A methionine is the landmark of this site: it lies in a loop of the target, a DUF5666 domain-containing protein from Cyanophyceae, and several separate parts of the binder converge on it. The binder is a nanobody, and residues in both proteins are numbered sequentially along the chains shown.

Target sequence: MIEVTGTIDKQDVGVGTWVIKATDGTVYELRQLPNDLKQKGLKAVVTGTVLEDAMSIAMVGPILSVTKAATL
Starting nanobody sequence: QVQLQESGGGLVQAGGSLRLSCAASGSIYRINEMGWYRQAPGKEREFVATILSSGSTTYADSVKGRFTISRDNAKNTVYLQMNSLKPEDTAVYYCAVRARLRGGPGPYQAYWGQGTQVTVSS

Structure prediction before any mutation:
């Protein structure tokens, strides 16, 4: 379980994928992001579990399954 | 760092076949996922196929039945066998991996190759 602070964005490669651009520079692909946080440029804190064995069609980076999220 | 080197691209007539290879090198601890993506002129990069370390695969609908992805974990190499090629398959093909480096705890990161041109003439 990790907490990531950063900026929400949408990657436009293919079908589009929501990501969080963390303050440390890491870009996480988000699974289960709440709909009210699906806004490009939104500053947020997300908490979740990194999925190491999941398939990533977007191939952005690590995949985070969100369990909690809040706007800043 | 991770370096990805694609090879096997070229010019082929429609209906023909090509096999792409991509070797990953560098201070790699483990490669979780390897995949192929392509970008035609004036279009966005699109997904082609991926394969997990478990052997599980996923393909874009446009290539199912014609393309086969495979990997050789001992060589850190992924392959794309492309059969029944069509002019619509013309693109730069990129290799990509999610890998964890030696000596670092962090999550798997994504790394991309420079691409190899595939041209299918009618």
């Amino acid at each position: 379980m990790i907490e990531v602070t950063g900026t929400i964005d949408k990657q436009d490669v293919g079908v589009g994928t929501w990501v969080i651009k963390a303050t440390d520079g890491t870009v996480y692909e988000l699974r289960q992001l709440p709909n009210d946080l699906k806004q490009k440029g939104l500053k947020a804190v997300v908490t979740g579990t990194v999925l190491e064995d999941a398939m990533s069609i977007a191939m952005v980076g690590p995949i985070l399954s969100v369990t909690k999220a809040a706007t800043l | 760092q991770v370096q990805l080197q694609e090879s096997g691209g070229g010019l082929v007539q429609a209906g023909g076949s090509l096999r792409l290879s991509c070797a990953a090198s560098g201070s790699i601890y483990r490669i979780n996922e390897m995949g192929w993506y392509r970008q035609a002129p004036g279009k966005e990069r699109e997904f082609v196929a991926t394969i997990l370390s478990s052997g599980s695969t996923t393909y874009a609908d446009s290539v199912k039945g014609r393309f086969t992805i495979s990997r050789d974990n001992a060589k850190n190499t992924v392959y794309l066998q492309m059969n029944s090629l069509k002019p619509e398959d013309t693109a730069v093909y990129y290799c990509a991996v999610r890998a964890r480096l030696r000596g670092g705890p962090g999550p798997y990161q994504a790394y991309w190759g420079q691409g190899t041109q595939v041209t299918v003439s009618s």

The methionine is M59. In the starting model it touches E33 in CDR1, A96, R98 and A110 in CDR3, and the framework residues Y37 and W112. Around it lie other nonpolar target residues, M55, I57, V60 and P62, while E52 and D53 add negative charge nearby. Much of the polar contact goes to the target's backbone: E33 hydrogen-bonds to that of S56, N32 to E52, R98 to A54, Y37 to I57 and W112 to M59. L52 and T58 in CDR2 rest on M55, and Y108 in CDR3 rests on E52. All structures and outcomes here are computed from modelled interfaces; none has been measured at the bench. Each mutant is compared with the reference, the leading design at that point, which at first is the starting nanobody.

The first substitution is A110V, in CDR3. The mutant scores level with the reference, which stays in place. A110 rests on M59 and V60; V110 keeps both and adds G61. Elsewhere, R98 loses its contact with M59 and W112 its hydrogen bond to the M59 backbone. These losses may offset what the slightly larger nonpolar side chain gains.

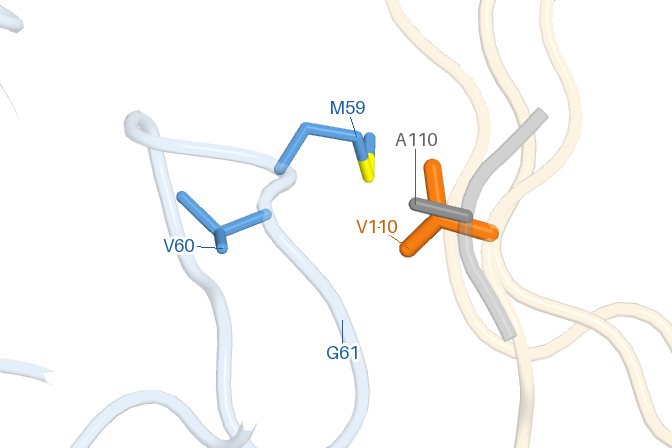
A110V in close-up, with the old side chain in gray, the new one in orange and target residues M59, V60 and G61 in blue. In every panel, a dashed line is a polar contact in that particular model; some don't hold up in repeat predictions, and the text doesn't count them.

Y108L, also in CDR3, leaves the score essentially unchanged, and the reference is kept. Y108 lies against E52, whereas L108 only grazes E52, G61 and P62. R98 gains a hydrogen bond to the G61 backbone, which may compensate for the lost aromatic contact.

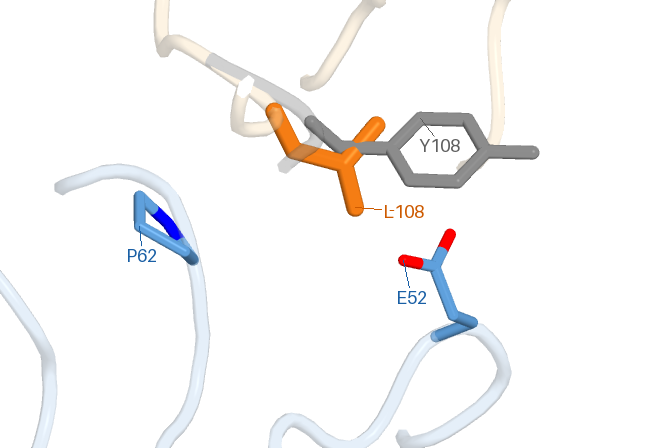
Y108L in close-up, with target residues E52 and P62.

E33Q, in CDR1, scores above the reference, and the mutant becomes the new reference. Q33 keeps everything E33 had: contact with M55, S56 and M59, and the hydrogen bond to the S56 backbone. T50 now reaches M55, while Y37 loses its contact with I57. The likeliest reason for the gain is charge: glutamine is close to glutamate in size but carries no negative charge to set against the acidic E52 and D53.

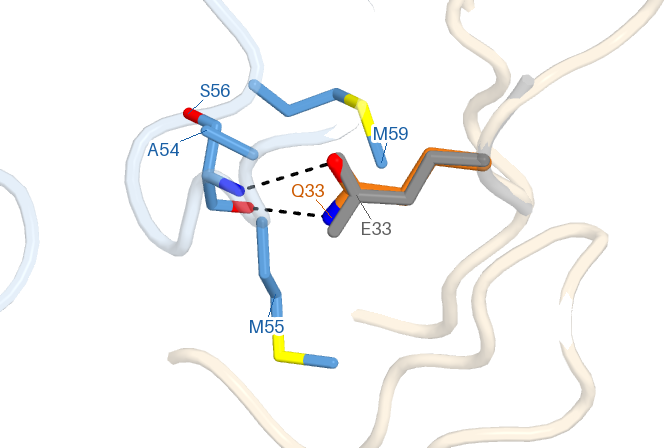
E33Q in close-up, with target residues A54, M55, S56 and M59.

R30Q changes a CDR1 residue that has no lasting contact with the target. The mutant scores about the same as the reference, which is retained. Q30 makes no lasting contact either, and although Y108 loses its hold on E52, the score does not register it. Arginine's positive charge appears to contribute little here.

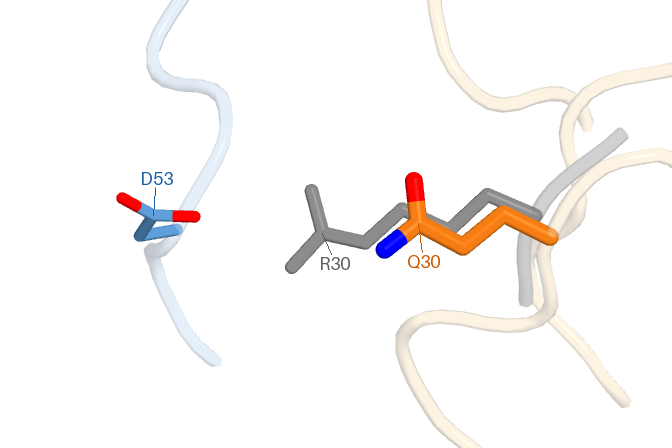
R30Q in close-up, with target residue D53.

Q33Y returns to the position beside M55, S56 and M59, and scores far below the reference, which stands. The model no longer settles on a dependable placement for the complex, so the contacts of Q33 cannot be traced in the mutant. Tyrosine is much bulkier than glutamine, and the space here is probably too small for it.

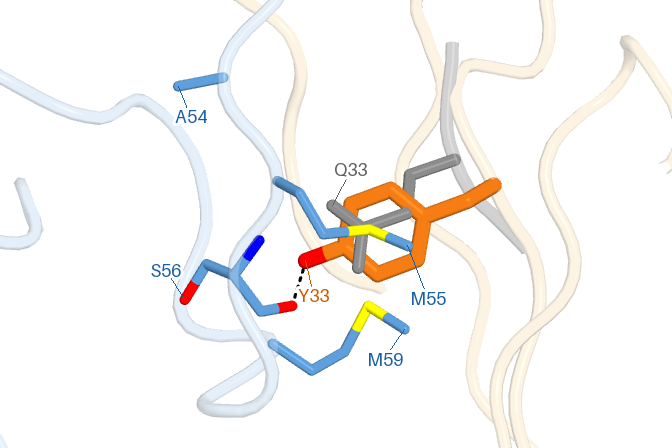
Q33Y in close-up, with target residues A54, M55, S56 and M59.

With R30K, the score again stays level and the reference is unchanged. Neither R30 nor K30 holds a lasting contact with the target. Lysine preserves the positive charge, and since the neutral glutamine scored the same, this position seems indifferent to charge.

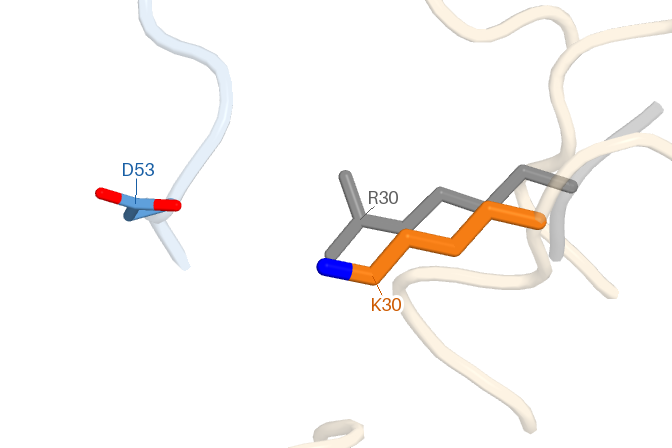
R30K in close-up, with target residue D53.

The modelled interaction gets weaker with Q33N, and the reference is kept. N33 retains the hydrogen bond to the S56 backbone and the contact with M59, but gives up M55 and S56 as packing partners. N32 next door also loses its hydrogen bond to the E52 backbone. Asparagine has the same amide group on a shorter side chain, so reach is the probable shortfall.

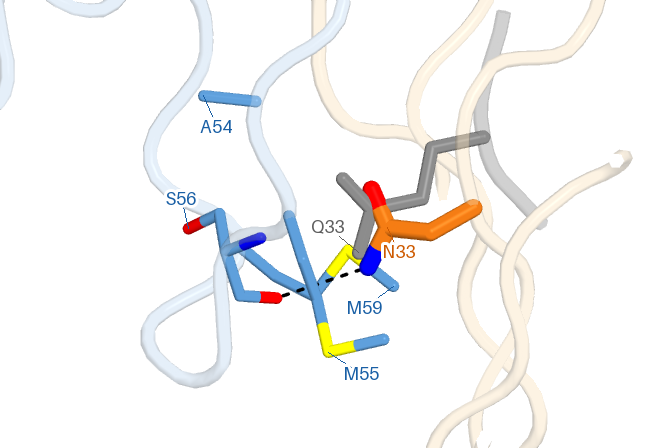
Q33N in close-up, with target residues A54, M55, S56 and M59.

R100L, in CDR3, makes no real difference to the score, and the reference remains. R100 only brushes E52, and L100 has no lasting contact at all, while Y37 regains I57. An arginine near a glutamate might look valuable, but so loose a contact probably adds little.

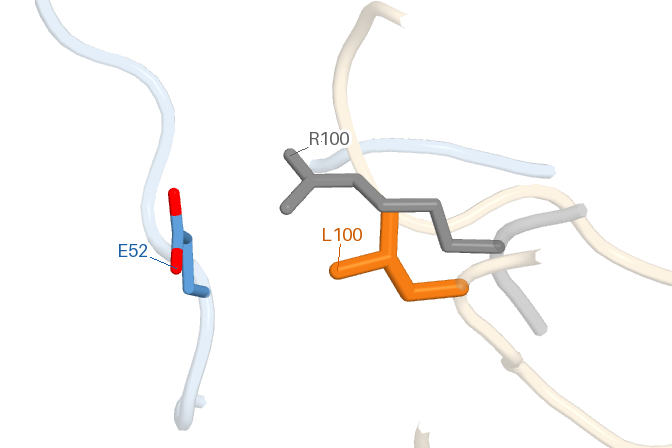
R100L in close-up, with target residue E52.

L52F, in CDR2, scores below the reference, which is retained. Leucine and phenylalanine both rest on M55, and no other contact changes, so the contact list does not explain the drop. The larger aromatic ring may simply fit less well.

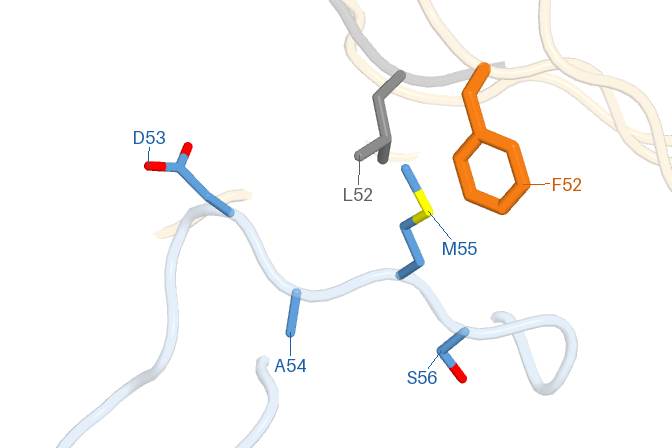
L52F in close-up, with target residues D53, A54, M55 and S56.

R98N, in CDR3, also weakens the modelled interaction, and the reference holds. In the reference, R98 hydrogen-bonds to the backbones of A54 and G61 and lies along M59 and I63. N98 only skims M59 and G61. Asparagine is much shorter and uncharged, and probably cannot span the same stretch of the target.

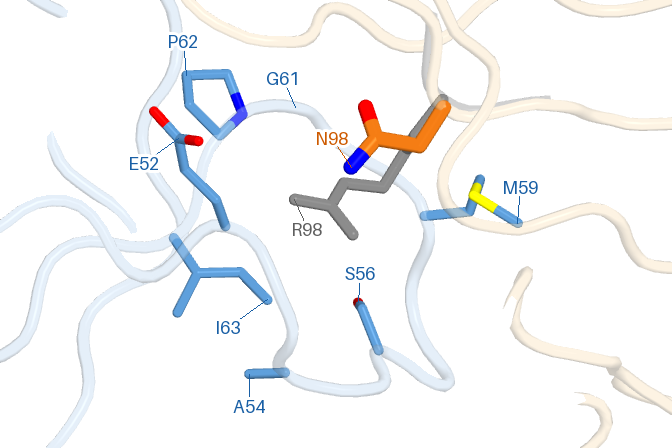
R98N in close-up, with target residues E52, A54, S56, M59, G61, P62 and I63.

G35N places a side chain where CDR1 has only a glycine. The mutant scores below the reference, which stays. G35 just grazes M59; N35 rests on it and hydrogen-bonds to the S56 backbone. The prediction worsens despite these added contacts, perhaps because there is little room for any side chain here.

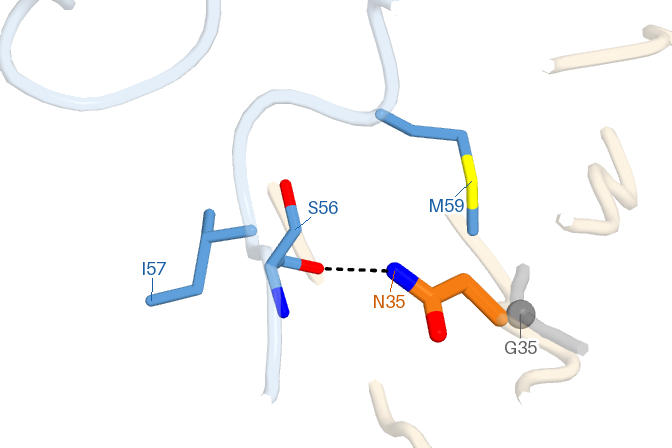
G35N in close-up, with target residues S56, I57 and M59.

R98Y scores far below the reference, so R98 is kept. The hydrogen bonds to A54 and G61 and the contacts with M59 and I63 have no reliable counterpart, because the mutant's complex is not modelled with confidence. Tyrosine is uncharged and rigid, probably a poor stand-in for a long, flexible arginine.

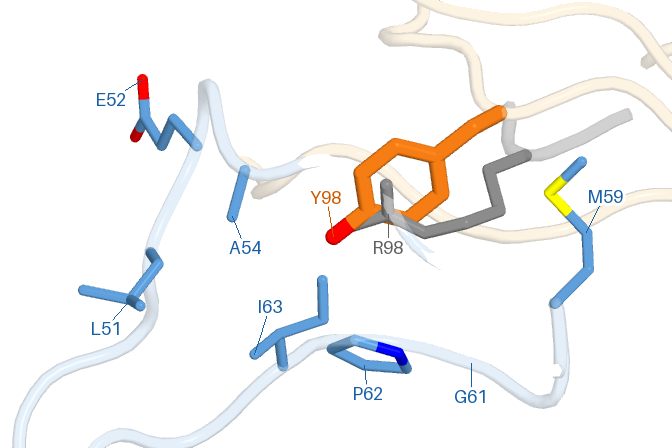
R98Y in close-up, with target residues L51, E52, A54, M59, G61, P62 and I63.

L52R gives a weaker modelled interaction, and the reference is unchanged. R52 still lies on M55, but the neighbourhood loosens: T50 and T58 both leave M55, and Q33 loses S56. The long, charged side chain probably disturbs a small nonpolar patch, and the positive charge brings no visible contact with the acidic residues nearby.

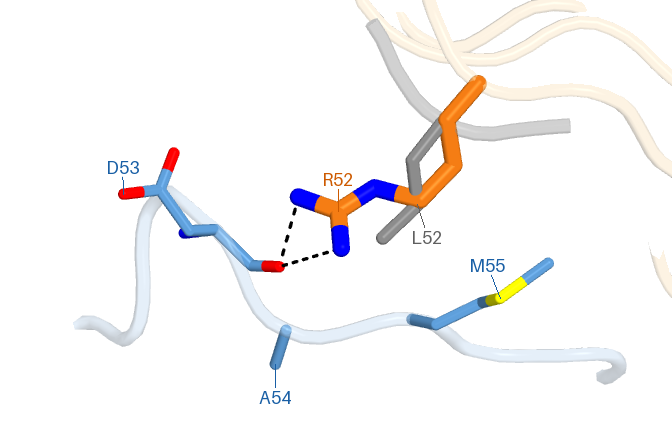
L52R in close-up, with target residues D53, A54 and M55.

Q33L scores level with the reference, which is retained. L33 keeps S56 and M59 but loses M55 and the hydrogen bond to the S56 backbone. T50 takes up a hydrogen bond to that backbone in exchange for its contact with M55, and Y37 gains I57, while R98 lets go of M59 and I63. Leucine is uncharged and near glutamine in size, which may be why it serves as well.

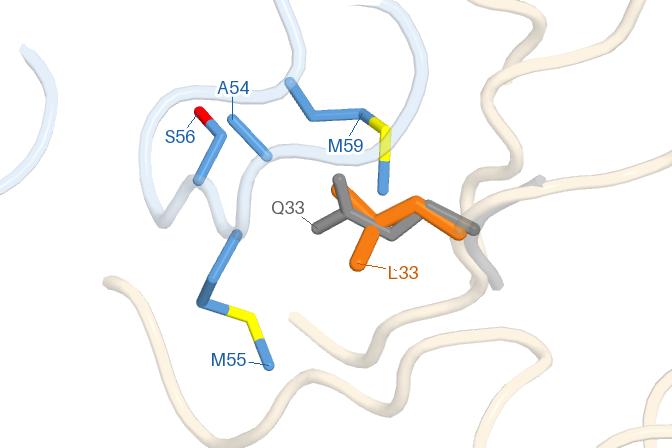
Q33L in close-up, with target residues A54, M55, S56 and M59.

S56I alters the binder's own S56, in CDR2, not the target residue of the same name. The score does not shift, and the reference stays. Serine and isoleucine alike only brush M55, though Y37 gains I57. The added nonpolar bulk seems to find little to press against.

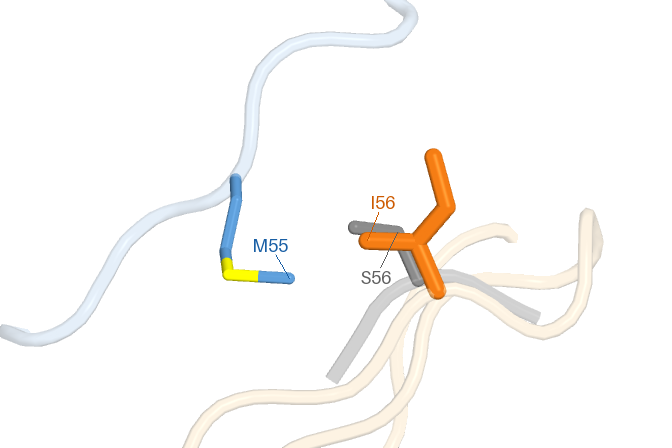
The binder substitution S56I in close-up, with target residue M55.

G35I puts a branched nonpolar side chain in place of the CDR1 glycine, and scores far below the reference, which holds. The light contact between G35 and M59 has no dependable replacement, as the model finds no trustworthy arrangement. Isoleucine's bulk is the probable problem.

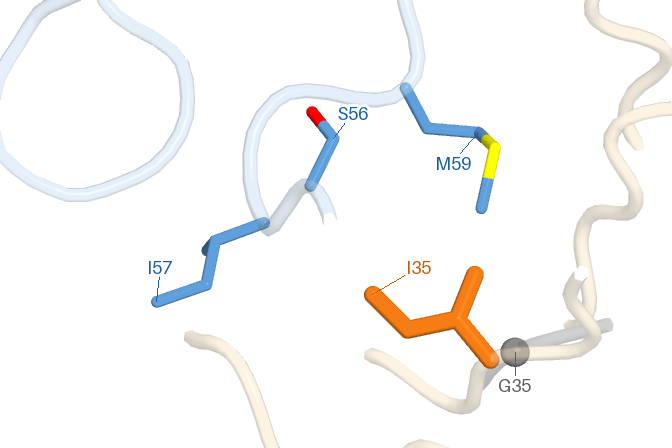
G35I in close-up, with target residues S56, I57 and M59.

Q109N, in CDR3, scores above the reference, and the mutant, which also carries Q33, takes over as the reference. Q109 and N109 both graze T26, G61 and P62, and no other contact is altered. The contacts therefore leave the gain unexplained.

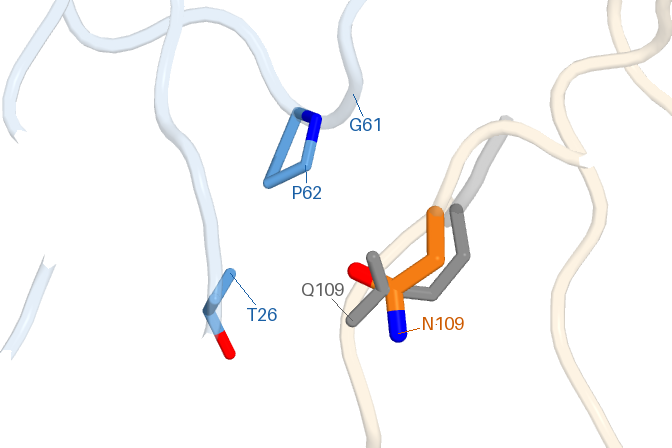
Q109N in close-up, with target residues T26, G61 and P62.

Y108W scores far below the reference, which is kept. W108 still rests on E52 and even adds a hydrogen bond to it, so the contacts do not account for the fall. Tryptophan is larger than tyrosine, and crowding is a possible cause.

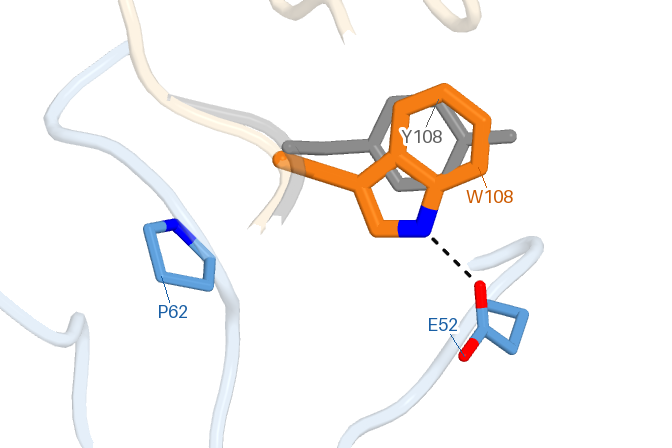
Y108W in close-up, with target residues E52 and P62.

The best design overall is therefore the starting nanobody with E33Q + Q109N. It scores far above the start, although its modelled interface earns only moderate confidence.

Final nanobody sequence: QVQLQESGGGLVQAGGSLRLSCAASGSIYRINQMGWYRQAPGKEREFVATILSSGSTTYADSVKGRFTISRDNAKNTVYLQMNSLKPEDTAVYYCAVRARLRGGPGPYNAYWGQGTQVTVSS

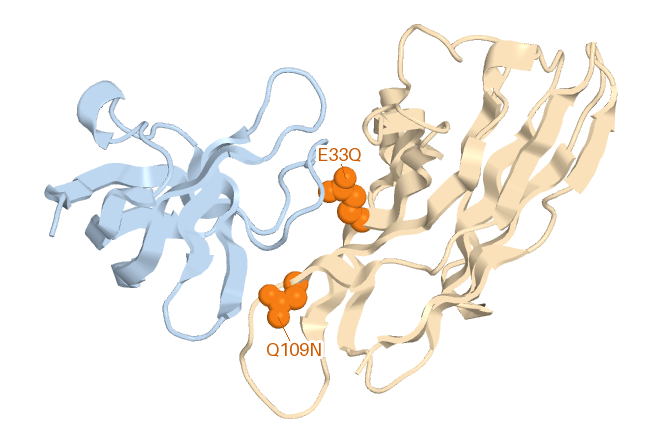
The whole final complex, with the target in pale blue, the binder in pale orange and the side chains that differ from the start as orange spheres.

What this target wants, according to the predictions, is a close fit around M55 and M59 combined with hydrogen bonds to the loop backbone. Position 33 favors an uncharged, medium-sized side chain: glutamine and leucine score alike, asparagine lower, and glutamate and tyrosine are best avoided. Because leucine matches glutamine, the hydrogen bond from this position to S56 does not look essential. Position 98 favors arginine, which reaches from A54 to I63; neither asparagine nor tyrosine replaces it. Position 52 favors leucine against M55 over the larger phenylalanine or arginine. Position 35 favors glycine, even over a side chain that gains contacts.

In CDR3, position 108 accepts tyrosine or leucine but not tryptophan, and asparagine is preferred at 109 for reasons the contacts do not show. Alanine and valine are equivalent at 110. The substitutions tried at positions 30, 56 and 100 of the binder change little, so those places offer freedom rather than improvement. Y37, F47, A96 and W112 also line the modelled interface, but they were never varied, and their importance remains untested even in computation.